Biochemist: The surface this antibody Fv covers is mostly loops, several of them acidic, beside a hydrophobic stretch of helix. It belongs to a glutathione S-transferase domain protein from Actinomycetes.

The target sequence is: MEKIWHIADDADLAVARETGMYRMSTRGVTLESAGFVHCSYDHQVEDVAKALFAEDSDGLVVLVLDPDVLRSCGLTIRDEAESSSAGGEVYPHVYGPIPMDAVVAVRPAGFVDGEFVVGPPA

The starting Fv is: VH: EVQLVQSGAEVKKPGASVKVSCKASGYTYTSGWVHWVRQAPGQGLEWIGGINPKDGYAKYRQKFQGRVTMTADTSTSTVYMELSSLRSEDTAVYYCARKQRLSIEFGYLLVVSVWGQGTLVTVSS VL: DVQVTQSPSSLSASVGDRVTITCRSSQSLDGFFGHIRFSWYLHKPGKAPQLLIYEASNRASGVPDRFSGSGSGTDFTLTISSLQPEDFATYYCMQDLYSPWTFGQGTKVEIK

Here is the predicted structure of the unmutated complex.
């Protein structure tokens, strides 16, 4: 099963480690307000990062998620188009809070010389 | 409150260089790019380039490539723009600008909303 | 480079008039997740540019409600519903979806 990736703020991850549940859709957006956690497959993550975070890249990490664990917890994962996606490219959306047990790796992330770089698992 | 404060006006001869500074207060430069825009007399606004202060990576508009160098000193929260081989058409007010994060209903936006006060550079013989 | 064509280049109007300024982009400015990378600025001599409208239609903090923006894709409009004496300025539209950033040529609004 292909793993799914989530670009997170490290402060939001710190809260999730305390509570056991990750409740952000993306940096600055709660799950409550958006209704889902915005994710990507590994081949998509660089384009998402460049589009959204290139000029504000401090404090980024990547959460690598196990979709089988997510589904076993009763979460729905839907591949849905973003309204601005050229050609209707779809992205995985996780409908509910992410249990920390579903996070199989936390990888530091950022930009170096204009390129998105994901480091080894912490 | 975030502010960008620029160095004072400069008068230069053709062929010289000028180095304009842009100092941030109420915010460190390591969290976002700084951009430079100029306006020559009677002309519109023109983007010159931008720099990521954290790693010093810069991008320049093609017409300035080879004449402009942007640098950052994170210890002083200051970005510099140096323009060399000055010509009379480089007479302009030079602005630094940055994006701010604005919370919105479904995320946040980076919005170009913070501008320095401008630095007049006059190039005359 | 993305061309942004602004019109008119200048206009004269009386206090209280409705003023409309348009910009057209050579490419769509709808960004990732539907965010429109298009803004309007007010610029007075001796002052820094002031953000008026972001994401095509949202007023920046402290901007009076007589200023409104609309549009998406390639066609954008700034409207001043009732022109005031302090609205004498040059107005610029700007895109920052593509590098380099590009500005419209500017519209000088002259009051009376």
């Amino acid at each position: 099963m292909e793993k799914i990736w989530h670009i997170a703020d490290d402060a939001d991850l710190a809260v999730a480690r305390e509570t056991g549940m990750y409740r952000m859709s993306t940096r600055g957006v709660t799950l409550e307000s958006a209704g889902f956690v915005h994710c990507s497959y590994d081949h998509q993550v660089e384009d998402v990062a460049k589009a959204l975070f290139a000029e504000d890249s401090d404090g980024l990490v990547v959460l690598v998620l196990d979709p089988d664990v997510l589904r076993s917890c009763g979460l729905t994962i839907r591949d849905e188009a973003e309204s601005s996606s050229a050609g209707g490219e779809v992205y995985p959306h996780v409908y509910g809070p992410i249990p920390m047990d579903a996070v199989v790796a936390v990888r530091p992330a950022g930009f170096v010389d204009g390129e998105f770089v994901v480091g080894p698992p912490a | 409150e975030v502010q960008l404060v620029q160095s004072g006006a400069e008068v230069k001869k053709p062929g010289a260089s000028v180095k304009v500074s842009c100092k941030a207060s109420g915010y460190t430069y390591t969290s976002g790019w700084v951009h430079w825009v100029r306006q020559a007399p009677g002309q519109g606004l023109e983007w010159i380039g931008g720099i990521n202060p954290k790693d010093g990576y810069a991008k320049y508009r093609q017409k300035f490539q080879g004449r402009v160098t942007m640098t950052a000193d994170t210890s002083t929260s200051t970005v510099y723009m140096e323009l060399s081989s000055l010509r009379s058409e480089d007479t302009a007010v030079y602005y630094c600008a940055r994006k701010q994060r604005l919370s919105i209903e479904f995320g946040y936006l980076l919005v170009v909303s913070v501008w320095g006060q401008g630095t007049l550079v006059t190039v005359s013989s | 480079d993305v061309q942004v064509t602004q019109s008119p280049s200048s206009l004269s109007a009386s206090v209280g008039d409705r003023v409309t300024i348009t910009c057209r982009s050579s490419q769509s400015l709808d960004g990732f997740f539907g965010h429109i990378r298009f803004s309007w600025y007010l610029h007075k001599p001796g002052k820094a540019p002031q953000l008026l409208i972001y994401e095509a239609s949202n007023r920046a903090s402290g901007v009076p409600d007589r200023f409104s923006g609309s549009g998406s894709g390639t066609d954008f409009t700034l409207t001043i519903s009732s022109l005031q004496p302090e609205d004498f300025a040059t107005y610029y539209c700007m895109q920052d979806l593509y590098s380099p950033w590009t500005f419209g040529q500017g519209t000088k609004v002259e009051i009376k």

Structural biologist: I label binder residues HC or LC, for heavy or light chain, and number each chain sequentially. Unprefixed residues are the target's. Every structure and binding outcome here comes from computation, not measurement.

Biochemist: The first step combines HC D55G, HC Y57L and HC F106H. The aspartate hydrogen-bonds to the D113 backbone, the tyrosine lies against D113 and G114, and the phenylalanine rests on S33. Is the predicted effect on affinity positive, negative, or null?

Structural biologist: Strongly negative, so the starting design stays. The variant has no reliable placement on the target. Lost contacts in two binder loops could be responsible, but this step cannot apportion the blame.

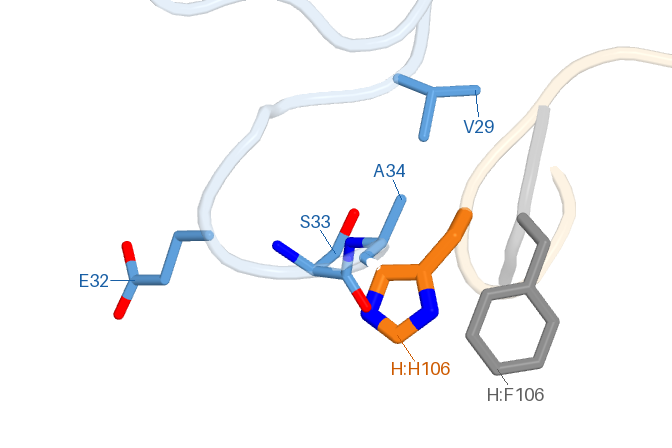
HC F106H, overlaid on the earlier design's pose near target V29, E32, S33 and A34, with the old side chain gray, the new one orange and target residues blue. The close-ups each come from a single predicted structure, whose polar contacts are dashed; the text goes by what most predictions agree on, which may be fewer bonds.

Biochemist: Next come HC G32T, HC Y57R and HC Y108W. The glycine grazes E55, HC Y57 covers D113 and G114, and HC Y108 leans on R27 and hydrogen-bonds to it. What is your verdict: a help, a hindrance, or neither?

Structural biologist: A large predicted hindrance, and none is kept. Again, no dependable binding geometry emerges. Both steps replace HC Y57, which makes it a suspect, though the other mutations may contribute.

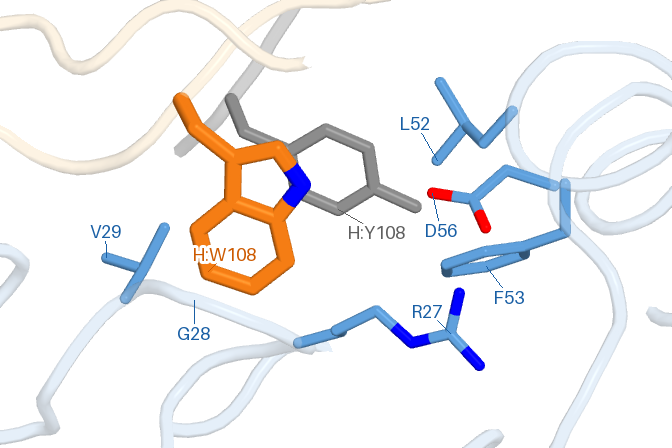
HC Y108W, overlaid on the earlier design's pose, with target R27, G28, V29, L52, F53 and D56.

Biochemist: Take HC G32R alone, replacing that glycine beside E55 in CDR-H1. Would you expect it to help the binder engage the target?

Structural biologist: Yes, it should help, and it gives the best design so far. The arginine lies against D56 and forms a salt bridge with it, while neighbouring HC S31 gains hydrogen bonding to D58. A long, positive side chain probably suits this acidic loop by reaching a carboxylate that glycine cannot.

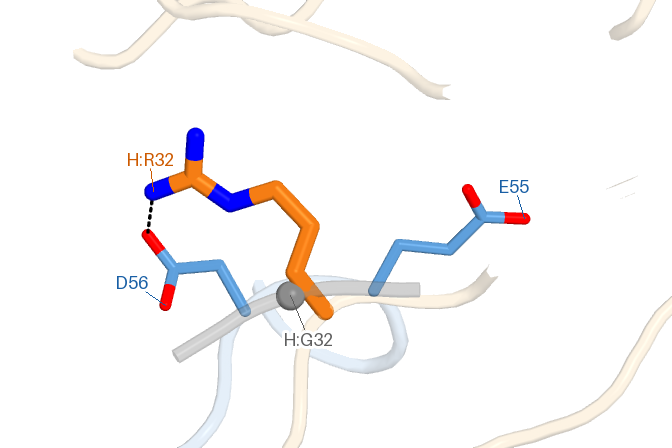
HC G32R with target E55 and D56.

Biochemist: On that background, HC Y57L replaces the CDR-H2 ring lying over D113 and G114. Is the modelled effect on affinity positive, negative, or null?

Structural biologist: Negative by a wide margin, so tyrosine stays. The complex is too uncertain to assign new contacts. Glycine leaves the target backbone exposed, and I infer that a flat ring fits there better than branched leucine. This mutation could account for much of the first step's loss.

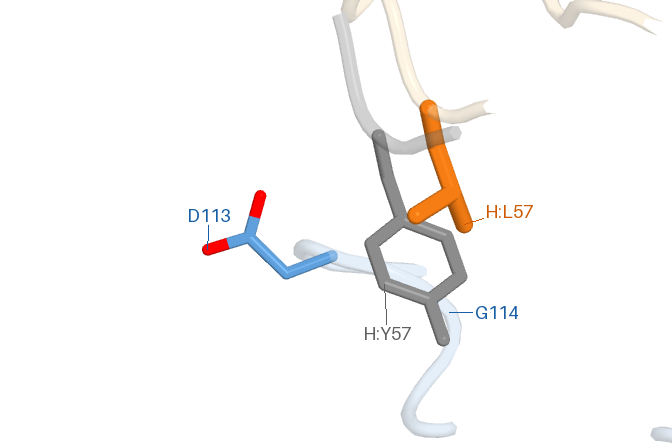
HC Y57L with target D113 and G114.

Biochemist: LC F33S changes a CDR-L1 phenylalanine nestled among H38, L52 and E82. A help, a hindrance, or neither for binding?

Structural biologist: A hindrance, by prediction, and it is dropped. The serine's backbone hydrogen-bonds to S83, but the ring's packing is gone. A small polar residue probably leaves too much of that surface uncovered.

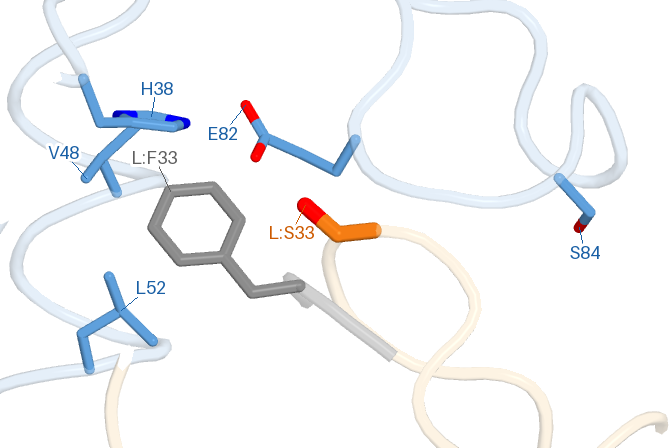
LC F33S with target H38, V48, L52, E82 and S84.

Biochemist: Now HC S31H comes with HC F106H. The serine hydrogen-bonds to the backbone of S57 and D58 and to the D58 side chain, while the phenylalanine currently contacts V29 and S33. Would you expect the pair to aid engagement?

Structural biologist: No, it should hinder engagement, so neither carries forward. HC H31 sits against D58 and hydrogen-bonds to it but loses the bonds to the target backbone. HC H106 makes no lasting contact. Either change could be costly.

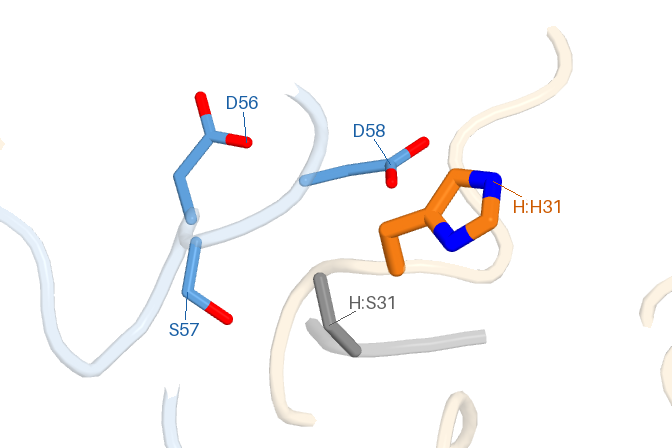
HC S31H with target D56, S57 and D58.

Biochemist: HC S31Y alters only that serine, with its bonds to S57 and D58. Is the computed change in affinity positive, negative, or null?

Structural biologist: Strongly negative, and serine remains. The tyrosine merely brushes D58, without those hydrogen bonds. Since histidine also loses the bonds to the backbone, this position seems to need a small residue that can get close to the loop.

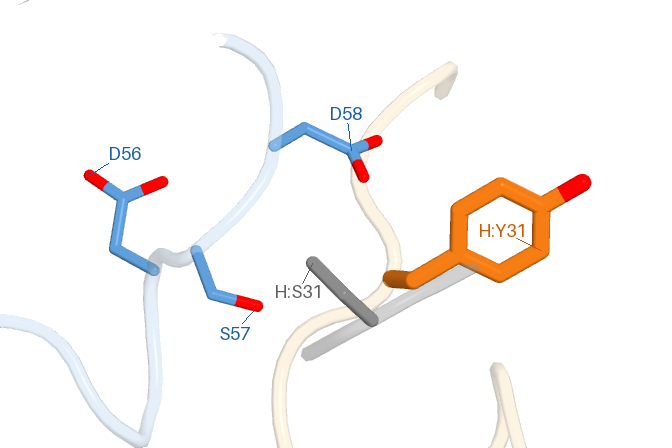
HC S31Y with target D56, S57 and D58.

Biochemist: HC F106G removes the CDR-H3 ring resting on V29 and S33, while LC F33Y adds a hydroxyl to the ring against H38, L52 and E82. Your verdict for binding?

Structural biologist: A predicted help, and both join the best design so far. LC Y33 keeps the earlier packing and extends it to T26. HC G106 only skims V29, and HC K99 loses its salt bridge to E55. Tyrosine may suit the partly polar surroundings, and glycine may let its loop relax, but their effects are not separated here.

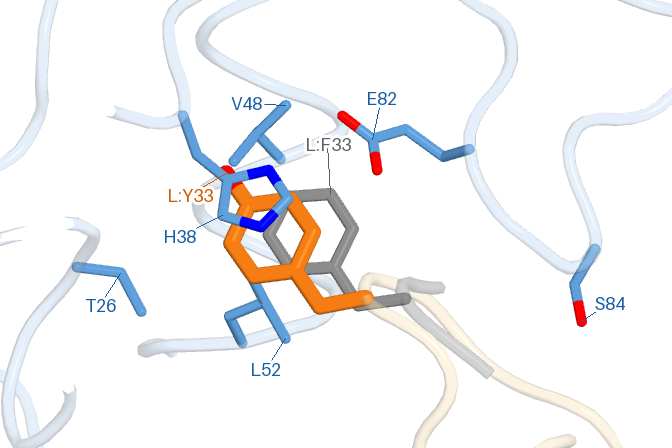
LC F33Y with target T26, H38, L52 and E82.

Biochemist: Consider HC K99Y, LC Y33F and LC S99A. The lysine still lies against E55, the tyrosine contacts T26, H38, L52 and E82, and the CDR-L3 serine has no consistent target partner. Should these help the binder engage?

Structural biologist: No, they should hinder it severely, and all are set aside. There is no trustworthy arrangement to inspect. A bulky ring replacing lysine might crowd the region around E55, but that is conjecture.

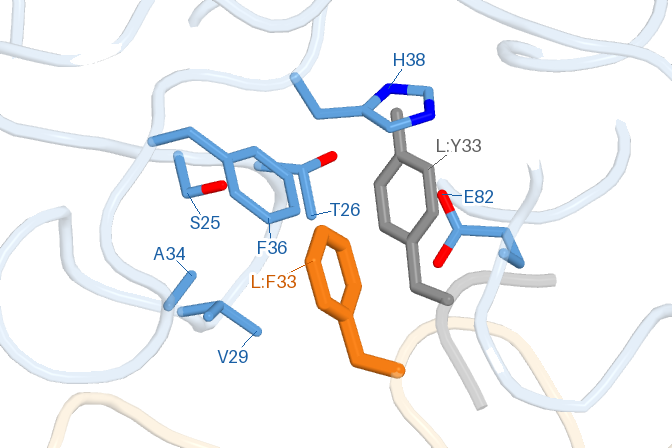
LC Y33F with target S25, T26, F36, H38 and E82.

Biochemist: HC D55Q replaces the aspartate that bonds to the D113 backbone while sitting near that residue's negative charge. Positive, negative, or null for predicted affinity?

Structural biologist: Strongly negative, so aspartate stays. Glutamine removes the like-charge pairing, hydrogen-bonds to the backbone of F111 and D113, and touches V112. Elsewhere, HC K99 and HC R101 gain salt bridges to E55 and D56, respectively. However, HC R101 also nears the positive R27, and HC S31 loses its bonds to the S57 and D58 backbone. The binder may shift unfavorably, but these contacts do not readily explain so large a loss.

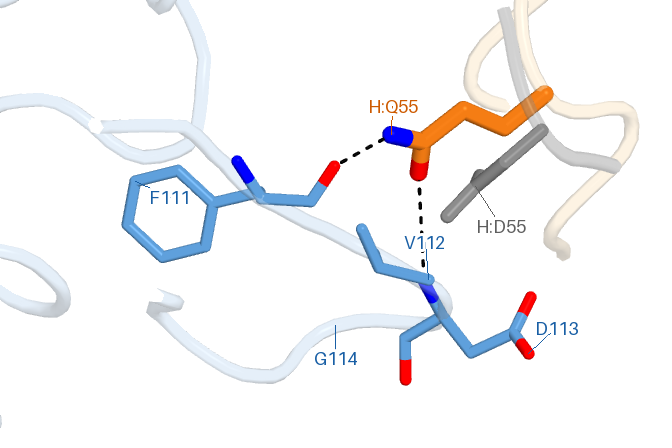
HC D55Q with target F111, V112, D113 and G114.

Biochemist: What about LC Y33F and LC S99A with the lysine left alone? The tyrosine meets T26, H38, L52 and E82, and the serine has no stable contact. Help, hindrance, or neither?

Structural biologist: A hindrance in the prediction, so the best design so far stands. Phenylalanine loses T26, and alanine finds no partner either. The HC K99 salt bridge returns and HC Y108 meets F53, apparently without compensating. The missing tyrosine hydroxyl is the likelier cause, though an indirect effect of alanine is possible. The milder loss also suggests that HC K99Y does harm in the earlier trio.

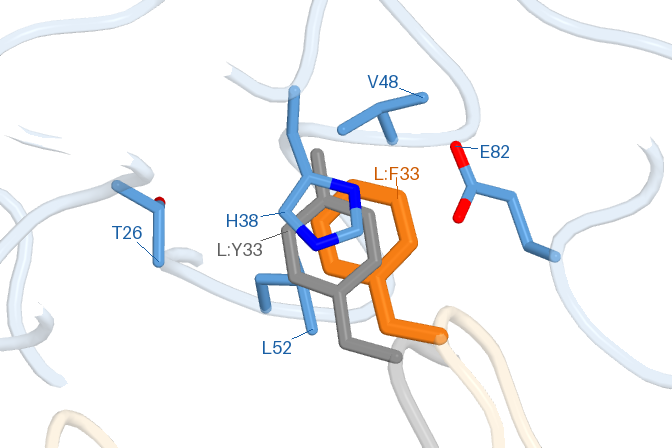
LC Y33F with target T26, H38, V48, L52 and E82.

Biochemist: Another step combines HC E105P, LC D30T and LC H35F. The glutamate has no persistent target contact, the aspartate skims S83 and S84, and the histidine just reaches L52. Would you expect better engagement?

Structural biologist: Yes, it should improve, and this becomes the best design so far. LC F35 settles against V29 and L52, while LC T30 still skims the serines and HC P105 grazes S33. HC G106 gains a main-chain hydrogen bond with the backbone of target T30. HC R101 forms a salt bridge with D56, though close to R27, and HC Y108 loses a hydrogen bond to D56.

Phenylalanine plausibly suits the hydrophobic patch, proline may shape CDR-H3, and shedding negative charge may help near an acidic target. No single mutation can take the credit.

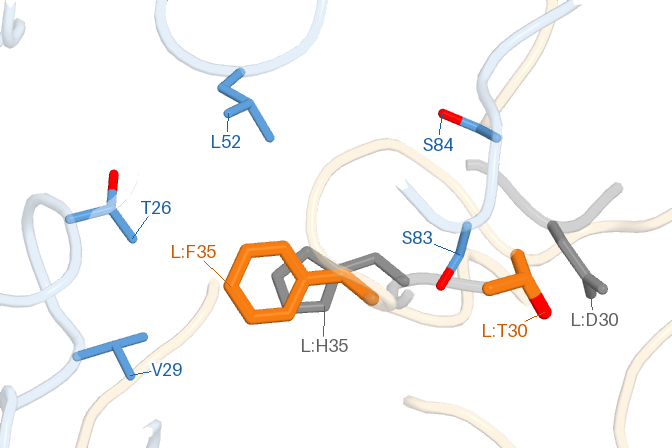
LC H35F and LC D30T with target T26, V29, L52, S83 and S84.

Biochemist: HC T30K changes a CDR-H1 threonine in glancing contact with D58. Is the expected effect on affinity positive, negative, or null?

Structural biologist: Essentially null, so threonine is retained. The lysine hydrogen-bonds to D58 through its own backbone and forms no salt bridge. Its charge probably stays in solvent, contributing little.

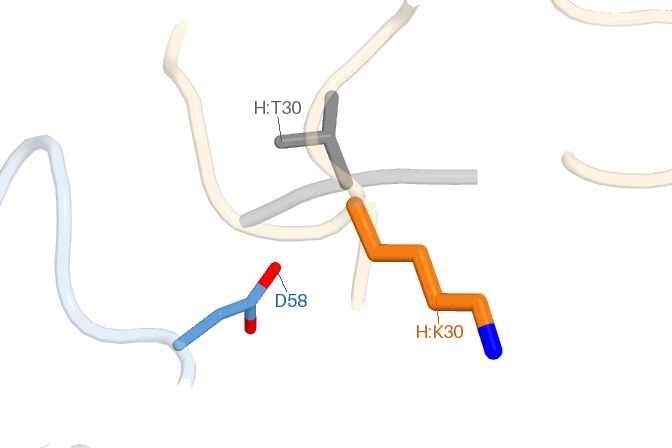
HC T30K with target D58.

Biochemist: LC T30D, LC Y33F and LC G34A all fall in CDR-L1. The threonine brushes S83 and S84, the tyrosine sits against T26, H38, L52 and E82, and the glycine grazes S83. What is your verdict on these?

Structural biologist: A predicted hindrance, and they are not adopted. LC F33 contacts S25, T26, H38 and L52, and its backbone hydrogen-bonds to E82. LC D30 only skims S84, LC A34 has no regular partner, and LC F32 gains contact with H38. The contacts give no clear explanation. Since phenylalanine reaches T26 here, touching that residue is evidently not sufficient. The lost hydroxyl, restored charge or reduced flexibility could each matter.

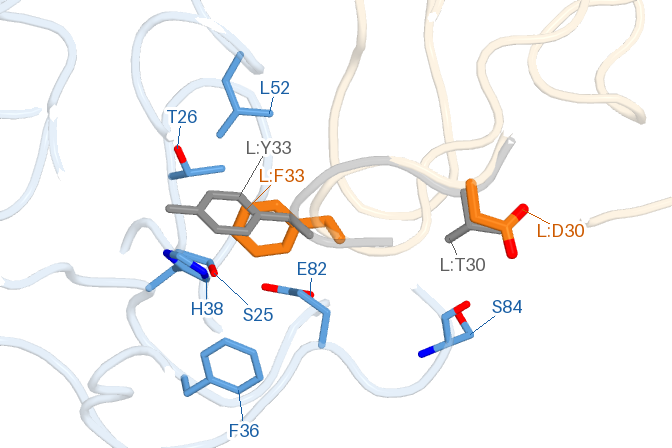
LC Y33F and LC T30D with target S25, T26, H38, L52, E82 and S84.

Biochemist: Which design ranks best overall?

Structural biologist: The one carrying HC G32R, HC E105P, HC F106G, LC D30T, LC F33Y and LC H35F. It is predicted to bind far better than the start, with a confidently modelled interface.

Its sequence is: VH: EVQLVQSGAEVKKPGASVKVSCKASGYTYTSRWVHWVRQAPGQGLEWIGGINPKDGYAKYRQKFQGRVTMTADTSTSTVYMELSSLRSEDTAVYYCARKQRLSIPGGYLLVVSVWGQGTLVTVSS VL: DVQVTQSPSSLSASVGDRVTITCRSSQSLTGFYGFIRFSWYLHKPGKAPQLLIYEASNRASGVPDRFSGSGSGTDFTLTISSLQPEDFATYYCMQDLYSPWTFGQGTKVEIK

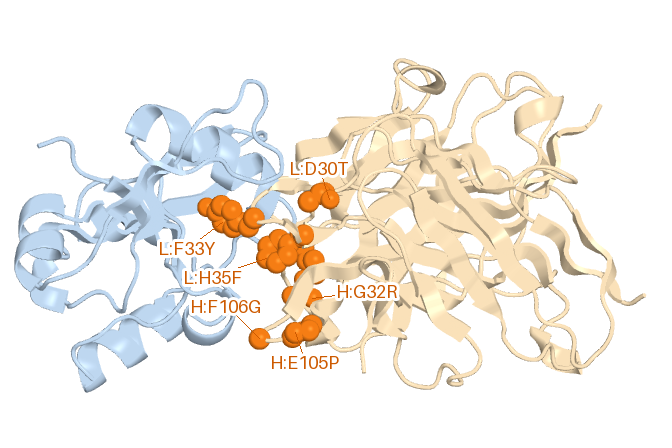
The whole final complex, with the target pale blue, the binder pale orange and side chains that differ from the start as orange spheres.

Biochemist: So what does this target want from a binder?

Structural biologist: At the acidic loop from E55 to D58, the predictions favor well-placed positive charges and hydrogen bonds. HC R32 and HC R101 pair with D56, HC K54 pairs with D58, and a small HC S31 bonds to S57 and D58. HC W33, HC H35, HC K99 and HC L110 surround E55, though none is varied alone. At D113 and G114, the preference is for aromatic HC Y57 and short HC D55, despite its charge.

Around L52, the predictions favor aromatics: LC F32, LC Y33 and LC F35. Target G28 and T30 take backbone hydrogen bonds from HC Y108 and HC G106, so a large side chain at HC 106 appears unnecessary.

They argue against bulk at HC 31, leucine at HC 57, glutamine at HC 55, serine at LC 33 and probably tyrosine at HC 99. Added positive charge is favored where it reaches a partner, and even a new salt bridge does not guarantee better predicted binding.